# Designing a nanobody against a Moesziomyces glutaredoxin-like protein

A helix-borne tryptophan, next to a tyrosine, is the landmark of this site on a glutaredoxin-like protein from Moesziomyces. The surface also takes in several strands and some aspartate-bearing loops. Nothing here was measured: all structures and binding outcomes came from computation.

Target sequence: MATKKGAFLTASIDTMIPSLRLLSAQTGRVFKLTLYTGTDCQLCDVMRNEIATAAQHVPLTLATYNIRDDSLDDVHYWRRKYQYDIPVLHLDGQEIFRHRLKAAELVAKLQHARNEK

Starting nanobody: QVQLVESGGGSVQAGGSLRLSCAASGTTLSRALVGWFRQAPGKEREGVAALKGYIGKTYYADSVKGRFTVSLDNAKNTVYLQMNSLKPEDTALYYCAADPNIPGYALDKEFYDYWGQGTQVTVSA

Predicted structure:
Amino acid sequence: MATKKGAFLTASIDTMIPSLRLLSAQTGRVFKLTLYTGTDCQLCDVMRNEIATAAQHVPLTLATYNIRDDSLDDVHYWRRKYQYDIPVLHLDGQEIFRHRLKAAELVAKLQHARNEK
Amino acid sequence: QVQLVESGGGSVQAGGSLRLSCAASGTTLSRALVGWFRQAPGKEREGVAALKGYIGKTYYADSVKGRFTVSLDNAKNTVYLQMNSLKPEDTALYYCAADPNIPGYALDKEFYDYWGQGTQVTVSA
């Protein structure tokens, strides 16, 4: 059962009547975020902390991509794209924030995306 | 929301060819990891071919290299799997999958968030 502070709600079926399964599907989405970062990036650390705070309120997972890690097979594409702009945050492959954000802004963004179905 | 719709499956004799299609909506495949997976009865779903759309790099399982080709039509937001020189062991339910979040390991199913319904390919001896 979800709490006010970021508990996940899950869902399974579609109905017009308040159904535990359909209501859970509408609110059980776990947002998958990607943070493009680099080694020795203080702004990236700040944004990571804000995302961690937002995660207390909205279900999400965070993956990080280090654009300064030469072992990654596509790093030169992302470094060329973001080397002057990290941190950059994506939701579902689309940039939603760059440089700075506050946890409240992320929570609002994700809650809006959840309600759009 | 992201939707993937496969088509093009069917039955064919060994040595034949089929072309599978996967039309996507809710994501732009030229900016995503997109792949083809297959599952034969009683087996685990396995990666067959994949494409990182943003760099045009393709990946193939060893068992299909030289026979299968993955390609992307940006205008139609559709990925294709051209399957040539088909063998009975290629018989499986074929799935299109996409990961718009992170470029992961291209043939690892665990890096894909969105999946189509599957299209059956049956290759008779």

Numbering runs sequentially along each chain, with no antibody scheme. Mutations are always in the binder, and each design was built on the running best.

## 1. P100F, I102P

Pro100 and Ile102 sat in CDR3, with no assignable contacts because the starting nanobody had no reliable pose. Predicted binding after these mutations was better, making this the running best.

Phe100 lay against target Asp92, and Pro102 against target Tyr65 and Trp78. Proline stacks well on aromatic rings and may have steadied the loop, though either mutation could be responsible.

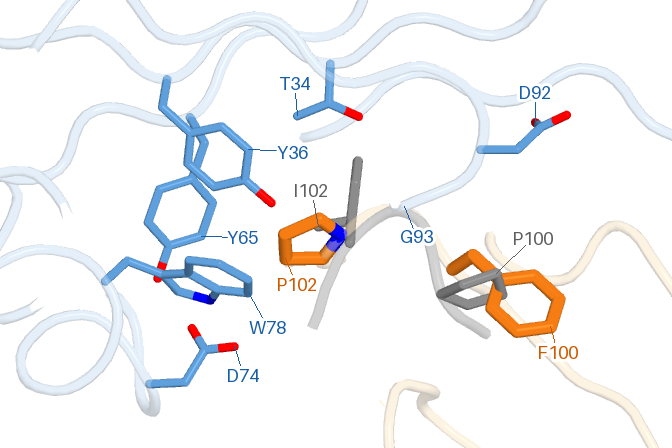
I102P and P100F near target Tyr65, Trp78 and Asp92, with old side chains gray, new ones orange and target residues blue. Only one of the repeated predictions is pictured each time, with dashes for its possible hydrogen bonds; the text goes by what most predictions agree on, which may be fewer bonds.

## 2. F111S

Phe111 in CDR3 rested against target Lys4 and made a backbone hydrogen bond to it. The predicted call was enhanced binding, and the mutation was kept.

Ser111 had no lasting target contact, so the contacts don't explain the gain.

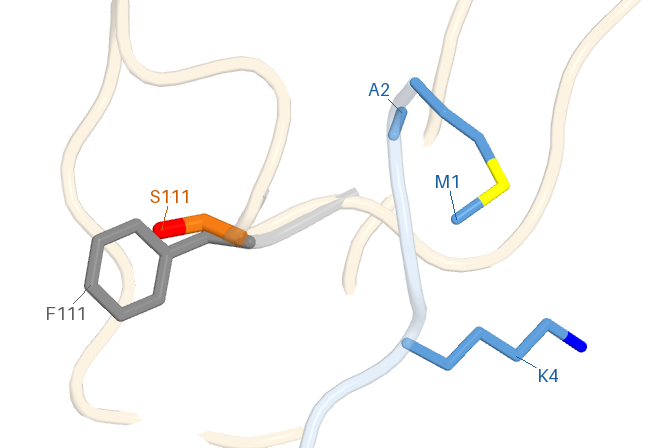
F111S beside target Met1, Ala2 and Lys4.

## 3. R31N, V34M, P103V

In CDR1, Arg31 leaned on target Gln94 and Val34 had no stable contact. CDR3's Pro103 touched target Tyr65 and Leu72. If tested, this design should come out ahead, so it became the running best.

The pose moved. Asn31 met target Trp78 and hydrogen-bonded to the Gly93 backbone, Val103 added Lys4 to its predecessor's contacts, and Met34 stayed uninvolved. Binder Val2 and Thr27 reached target Asp92, while Pro102 left its aromatic partners. A closer fit along the Asp92 loop plausibly outweighed that loss.

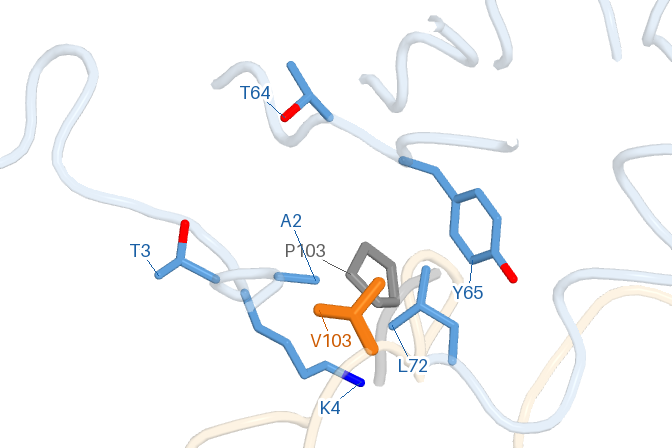
P103V near target Lys4, Tyr65 and Leu72.

## 4. I55N, Y105K

CDR2's Ile55 lay against target Asp74 and Tyr77, while CDR3's Tyr105 had no steady partner. The modelled interaction roughly matched that of the running best, which stayed in place.

Asn55 hydrogen-bonded to Asp74, and Lys105 found no partner. A polar contact may have offset the lost packing.

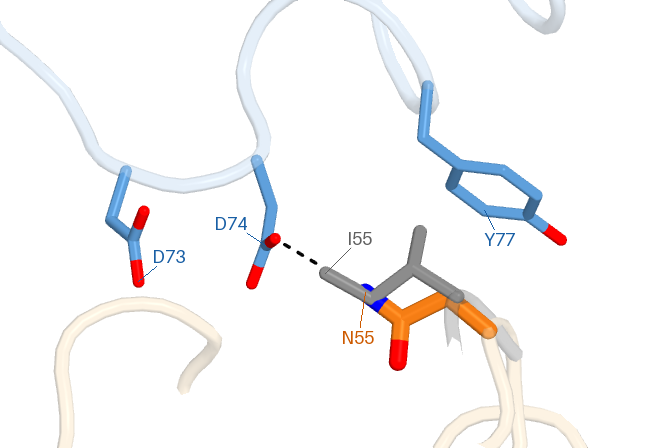
I55N near target Asp73, Asp74 and Tyr77.

## 5. N31Q, D99S, N101S

Asn31 held target Trp78 and Gly93. In CDR3, Asp99 formed a salt bridge with target Lys4, and Asn101 touched Thr34 and Ala63 while hydrogen-bonding to Lys4 and Thr64. Predicted binding was worse than that of the running best.

The pose shifted, and Gln31 exchanged the Gly93 bond for one to Tyr77. Ser99 lost the salt bridge and Ser101 only grazed the target, probably because serine was too short.

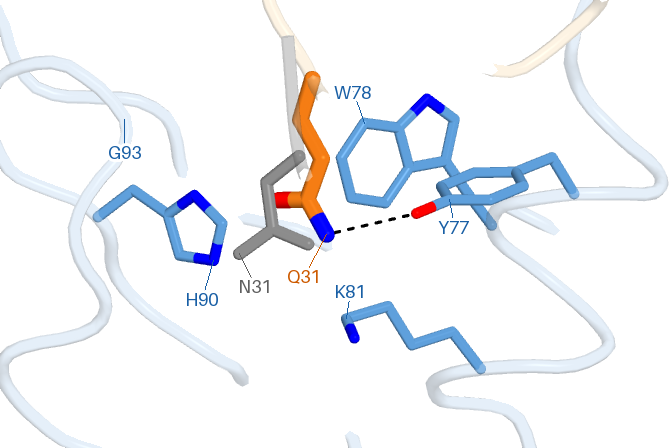
N31Q near target Tyr77, Trp78 and Gly93.

## 6. I55L, G104L, D113T

Ile55 touched target Asp74 and Tyr77. In CDR3, Gly104 grazed target Lys4, and Asp113 lay against Lys32 with a backbone hydrogen bond. The prediction was reduced binding.

Leu55 kept both partners and Leu104 found none. Thr113 still touched Lys32 but without the bond, and giving up an acid beside that lysine may have hurt.

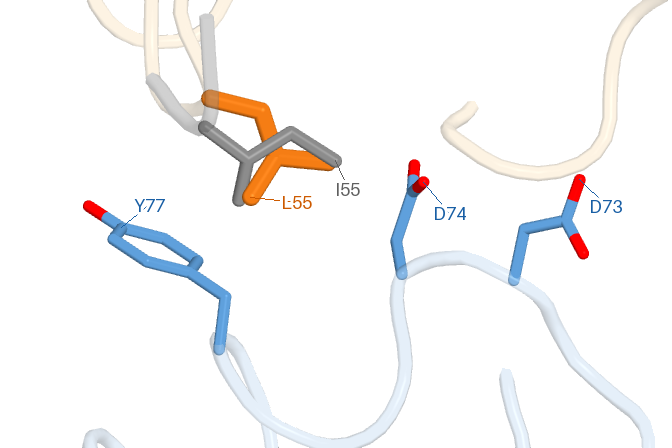
I55L near target Asp73, Asp74 and Tyr77.

## 7. K52R, G104R, Y112Q, D113E

CDR2's Lys52 formed salt bridges with target Asp73 and Asp74. Gly104 brushed target Lys4, Asp113 held Lys32, and CDR3's Tyr112 had no stable contact. This design would be expected to finish far behind the running best.

Arg52 scarcely reached the aspartates, and Glu113 brought its negative charge near target Asp92. Arg104 and Gln112 made no lasting contact. Preserving charge was apparently not enough when side-chain shape changed.

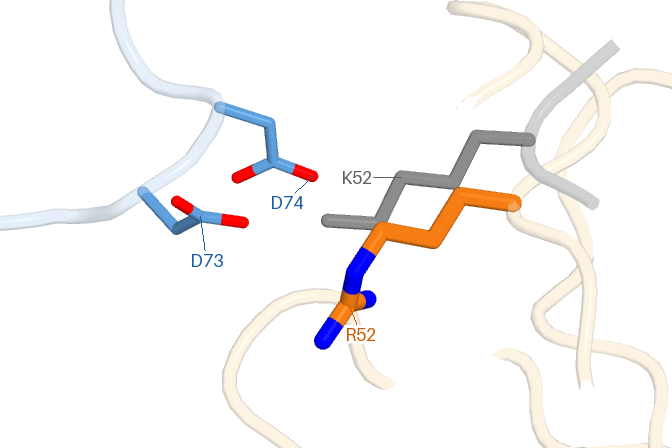
K52R beside target Asp73 and Asp74.

## 8. T27V, I55W, F100D, G104N

CDR1's Thr27 hydrogen-bonded to the target Asp92 backbone. Phe100 covered target Asp92 and Gly93, Ile55 touched Asp74 and Tyr77, and Gly104 skimmed Lys4. The computed interaction was far weaker than that of the running best.

No reliable pose emerged. Valine lacks threonine's hydroxyl, and Asp100 would face another acid. Both are plausible causes, but neither was isolated.

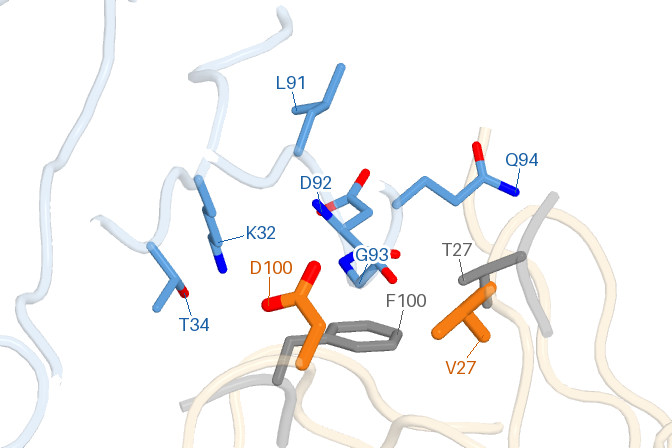
F100D and T27V laid onto the earlier design's pose, near target Asp92 and Gly93.

## 9. F100Y, P102I, V103P

Phe100 covered target Asp92 and Gly93, Pro102 brushed Lys4 and Asp74, and Val103 contacted Lys4, Tyr65 and Leu72. Predicted binding was far worse.

In a shifted pose, Tyr100 kept its contacts and Ile102 met target Tyr65, but Pro103 only grazed Leu72. Moving the proline back along the loop may have changed its shape unfavorably.

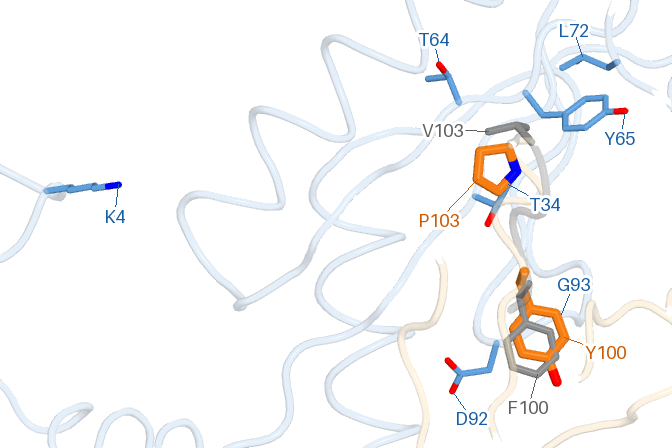
F100Y and V103P near target Tyr65, Leu72 and Asp92.

## 10. T27K, F100W, G104L, D113S

Thr27 and Phe100 engaged the target's Asp92 loop, Gly104 skimmed Lys4, and Asp113 held Lys32. The predicted call was greatly reduced binding.

Lys27 and Ser113 hydrogen-bonded to their predecessors' partners, and Leu104 met target Thr3 and Lys4. However, Trp100 hardly touched the loop, and binder Val2 and Asn31 lost their hold. The larger ring may have driven the accompanying pose shift.

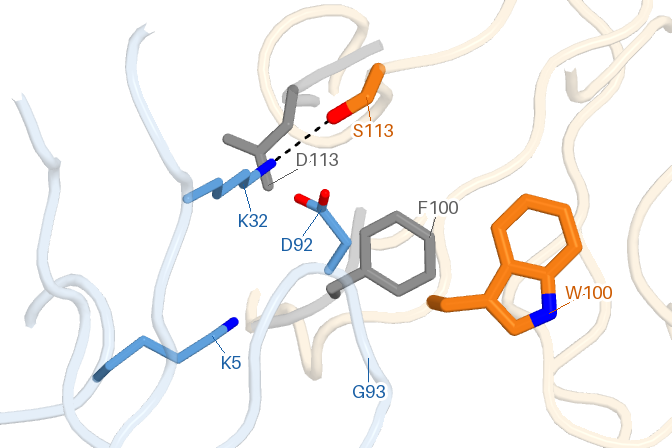
F100W and D113S near target Lys32, Asp92 and Gly93.

## 11. A106R, K109P

Neither Ala106 nor Lys109, both in CDR3, had a steady target contact. If tested, this design should land far behind the running best.

Arg106 gained a salt bridge with target Asp73, while Pro109 had no partner and binder Asn101 slipped off target Thr34. The contacts explain little, though proline may have distorted the loop.

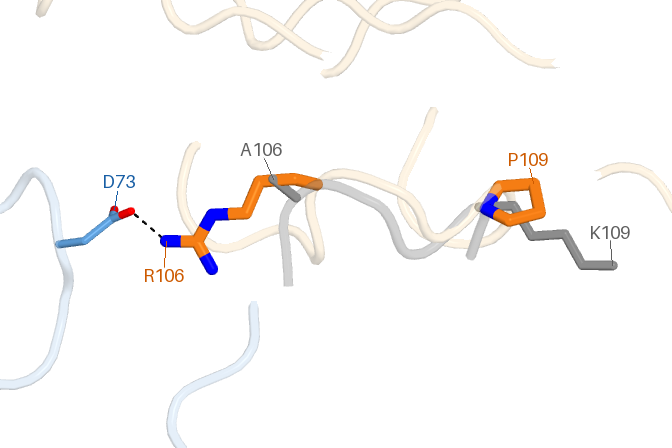
A106R and K109P, shown with target Asp73.

## 12. T28Q, N101D, Y112W

CDR1's Thr28 grazed target Gln94, Asn101 linked target Lys4 with the Thr34 and Ala63 strands, and Tyr112 had no stable partner. The modelled interaction was weaker than that of the running best.

Gln28 and Trp112 added no contacts, and Asp101 kept only Ala63 as the pose moved. Aspartate lacks asparagine's side-chain hydrogen-bond donor, which may have mattered against the target backbone.

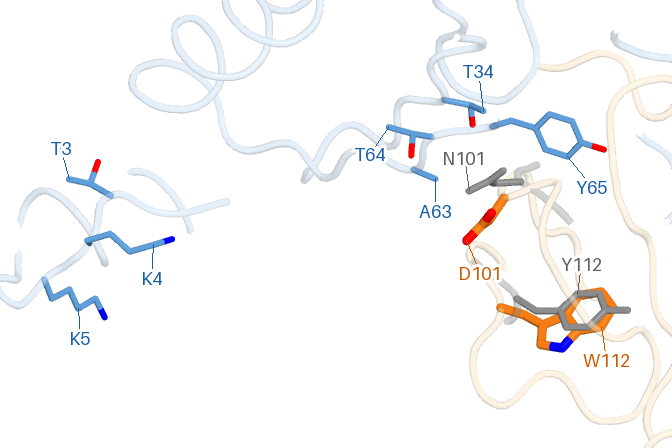
N101D and Y112W, shown with target Lys4, Thr34, Ala63 and Thr64.

## 13. N31R, Y59I, F100W, P102V

Asn31 held target Trp78 and Gly93, and CDR2's Tyr59 hydrogen-bonded to Asp73. Phe100 covered target Asp92 and Gly93, while Pro102 brushed Lys4 and Asp74. Predicted binding was far worse.

Arg31 kept only the Gly93 bond, and Ile59 and Val102 had no lasting contacts. Trp100 stayed on the loop, but the pose shifted and binder Val2 and Thr27 left target Asp92. Crowding there is again a suspect.

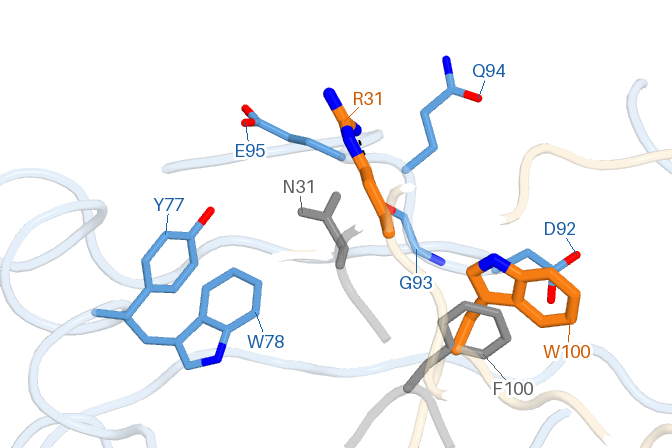
F100W and N31R near target Trp78, Asp92 and Gly93.

## 14. T27N, V103Y, Y112Q, Y114K

Thr27 bonded to target Asp92, Val103 touched Lys4, Tyr65 and Leu72, and Tyr112 had no partner. CDR3's Tyr114 lay against target Lys32 and Asp92, hydrogen-bonding to the latter. The prediction was sharply reduced binding.

Asn27 added target Gln94 and Tyr103 spread onto Gly6 and Thr64, but neither Gln112 nor Lys114 held the target. Losing the ring at 114, or adding bulk at 103, could explain the displaced pose.

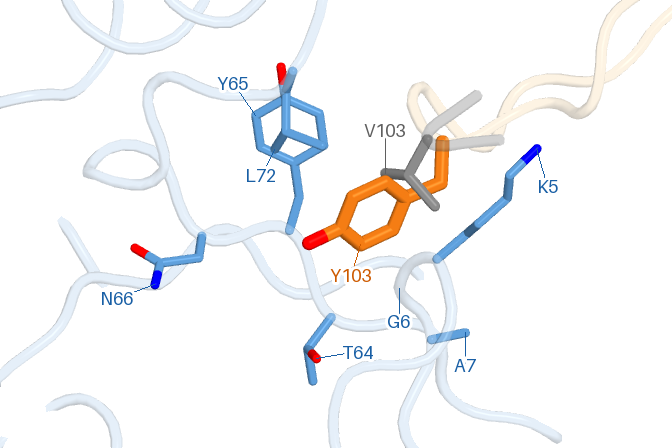
V103Y near target Gly6, Thr64, Tyr65 and Leu72.

## 15. N101Q, V103D, D113E

Asn101 sat on target Thr34 and Ala63, Val103 on Lys4, Tyr65 and Leu72, and Asp113 on Lys32. This design would be expected to trail the running best.

Gln101 hydrogen-bonded to Thr34, Asp103 lost contact, and Glu113 again approached target Asp92. An acid probably suited the hydrophobic Tyr65 patch poorly, and repulsion at 113 may have added to the cost.

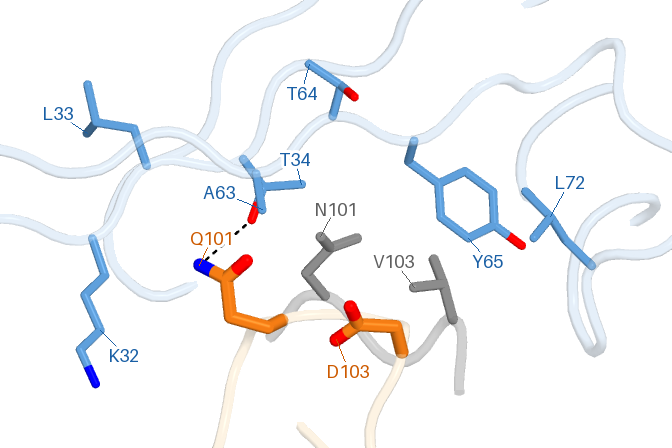
N101Q and V103D near target Thr34, Tyr65 and Leu72.

## 16. L33I, Y105K, A106R, D108R

Leu33 in CDR1 and Tyr105, Ala106 and Asp108 in CDR3 all lacked steady contacts. The computed interaction was stronger, and this became the running best.

Only Arg106 engaged directly, forming a salt bridge with target Asp73. The pose shifted, settling Pro102 on target Tyr36 and Tyr65 while binder Lys57 and Tyr59 released Asp73. Added positive charge may have suited this acidic loop, but the same bridge appeared in design 11, so it was no guarantee.

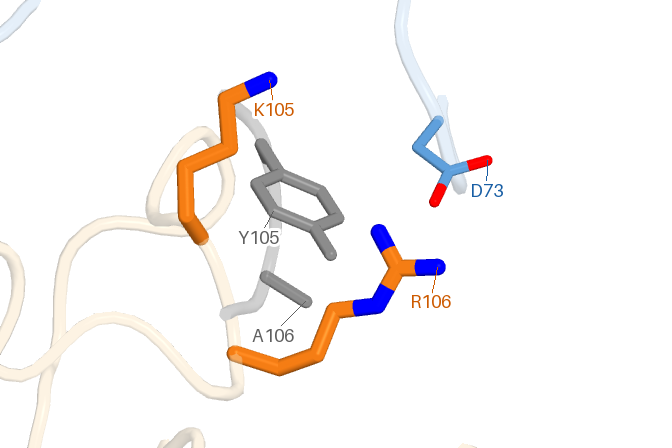
Y105K and A106R, shown with target Asp73.

## 17. I55Y

Ile55 now rested only on target Tyr77. Predicted binding after the mutation was worse than that of the running best.

Tyr55 touched the same residue, so the contacts leave the drop unexplained.

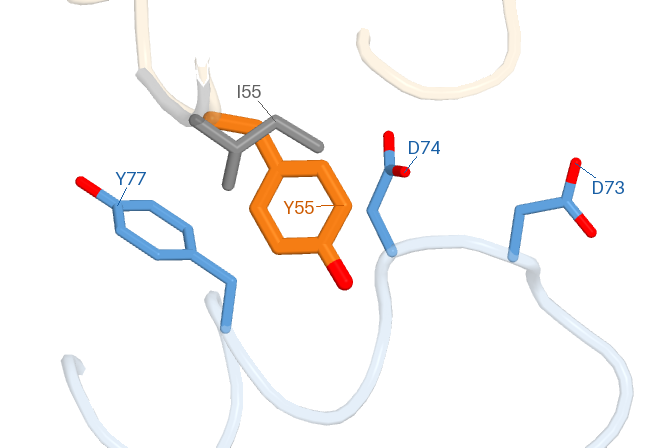
I55Y near target Asp73, Asp74 and Tyr77.

## 18. I55P, R106A, Y114H

Ile55 touched target Tyr77, Arg106 paired with Asp73, and Tyr114 lay against Asp92 and hydrogen-bonded to it. The predicted call was greatly reduced binding.

Pro55 only grazed target Asp74, Ala106 lost the salt bridge, and His114 kept the bond without the packing. The pose moved and binder Tyr54 lost its bond to Asp74, suggesting several anchors weakened together.

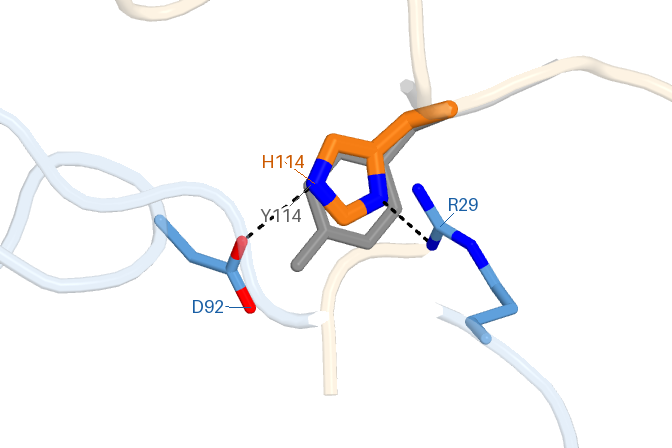
Y114H with target Arg29 and Asp92, the old binder laid onto the new pose.

## The overall best and what the target wants

Design 16 was the overall best, carrying forward the mutations of designs 1, 2 and 3. It had a confident modelled interface and far better predicted binding than the start.

Final sequence: QVQLVESGGGSVQAGGSLRLSCAASGTTLSNAIMGWFRQAPGKEREGVAALKGYIGKTYYADSVKGRFTVSLDNAKNTVYLQMNSLKPEDTALYYCAADFNPVGKRLRKESYDYWGQGTQVTVSA

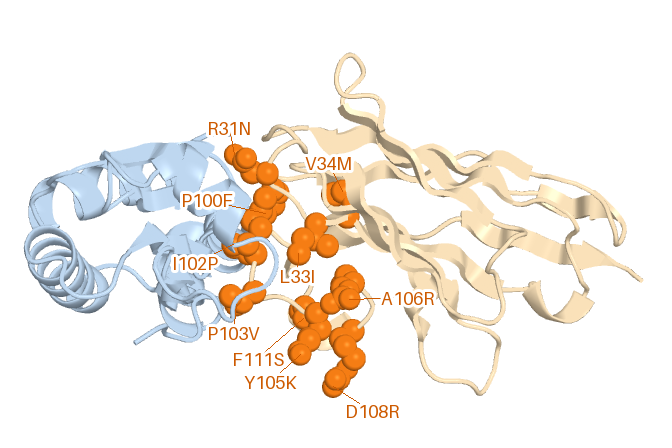
The final complex, with the target pale blue, the binder pale orange and side chains that differ from the start as orange spheres.

Around target Asp92 and Gly93, the predictions favor phenylalanine at binder position 100, supported by Val2 and the hydrogen-bonding Thr27, Asn31 and Tyr114. On the aromatic patch of target Tyr36, Tyr65, Tyr77 and Trp78, they favor compact nonpolar residues (Pro102, Val103 and Ile55), although Asn55 seemed tolerated. Binder Asn101 sits alongside on target Ala63.

Target Asp73 and Asp74 appear to want positive charge and hydrogen-bond donors, supplied by Lys52, Arg106 and Tyr54. Target Lys32 pairs with a short acid, Asp113.

The predictions argue against tyrosine at 55 and, more tentatively, acids at 100, 101 or 103, tryptophan at 100, arginine at 52, glutamate at 113 and proline at 109. Only F111S and I55Y were tried alone, so the other preferences are inferences from combinations.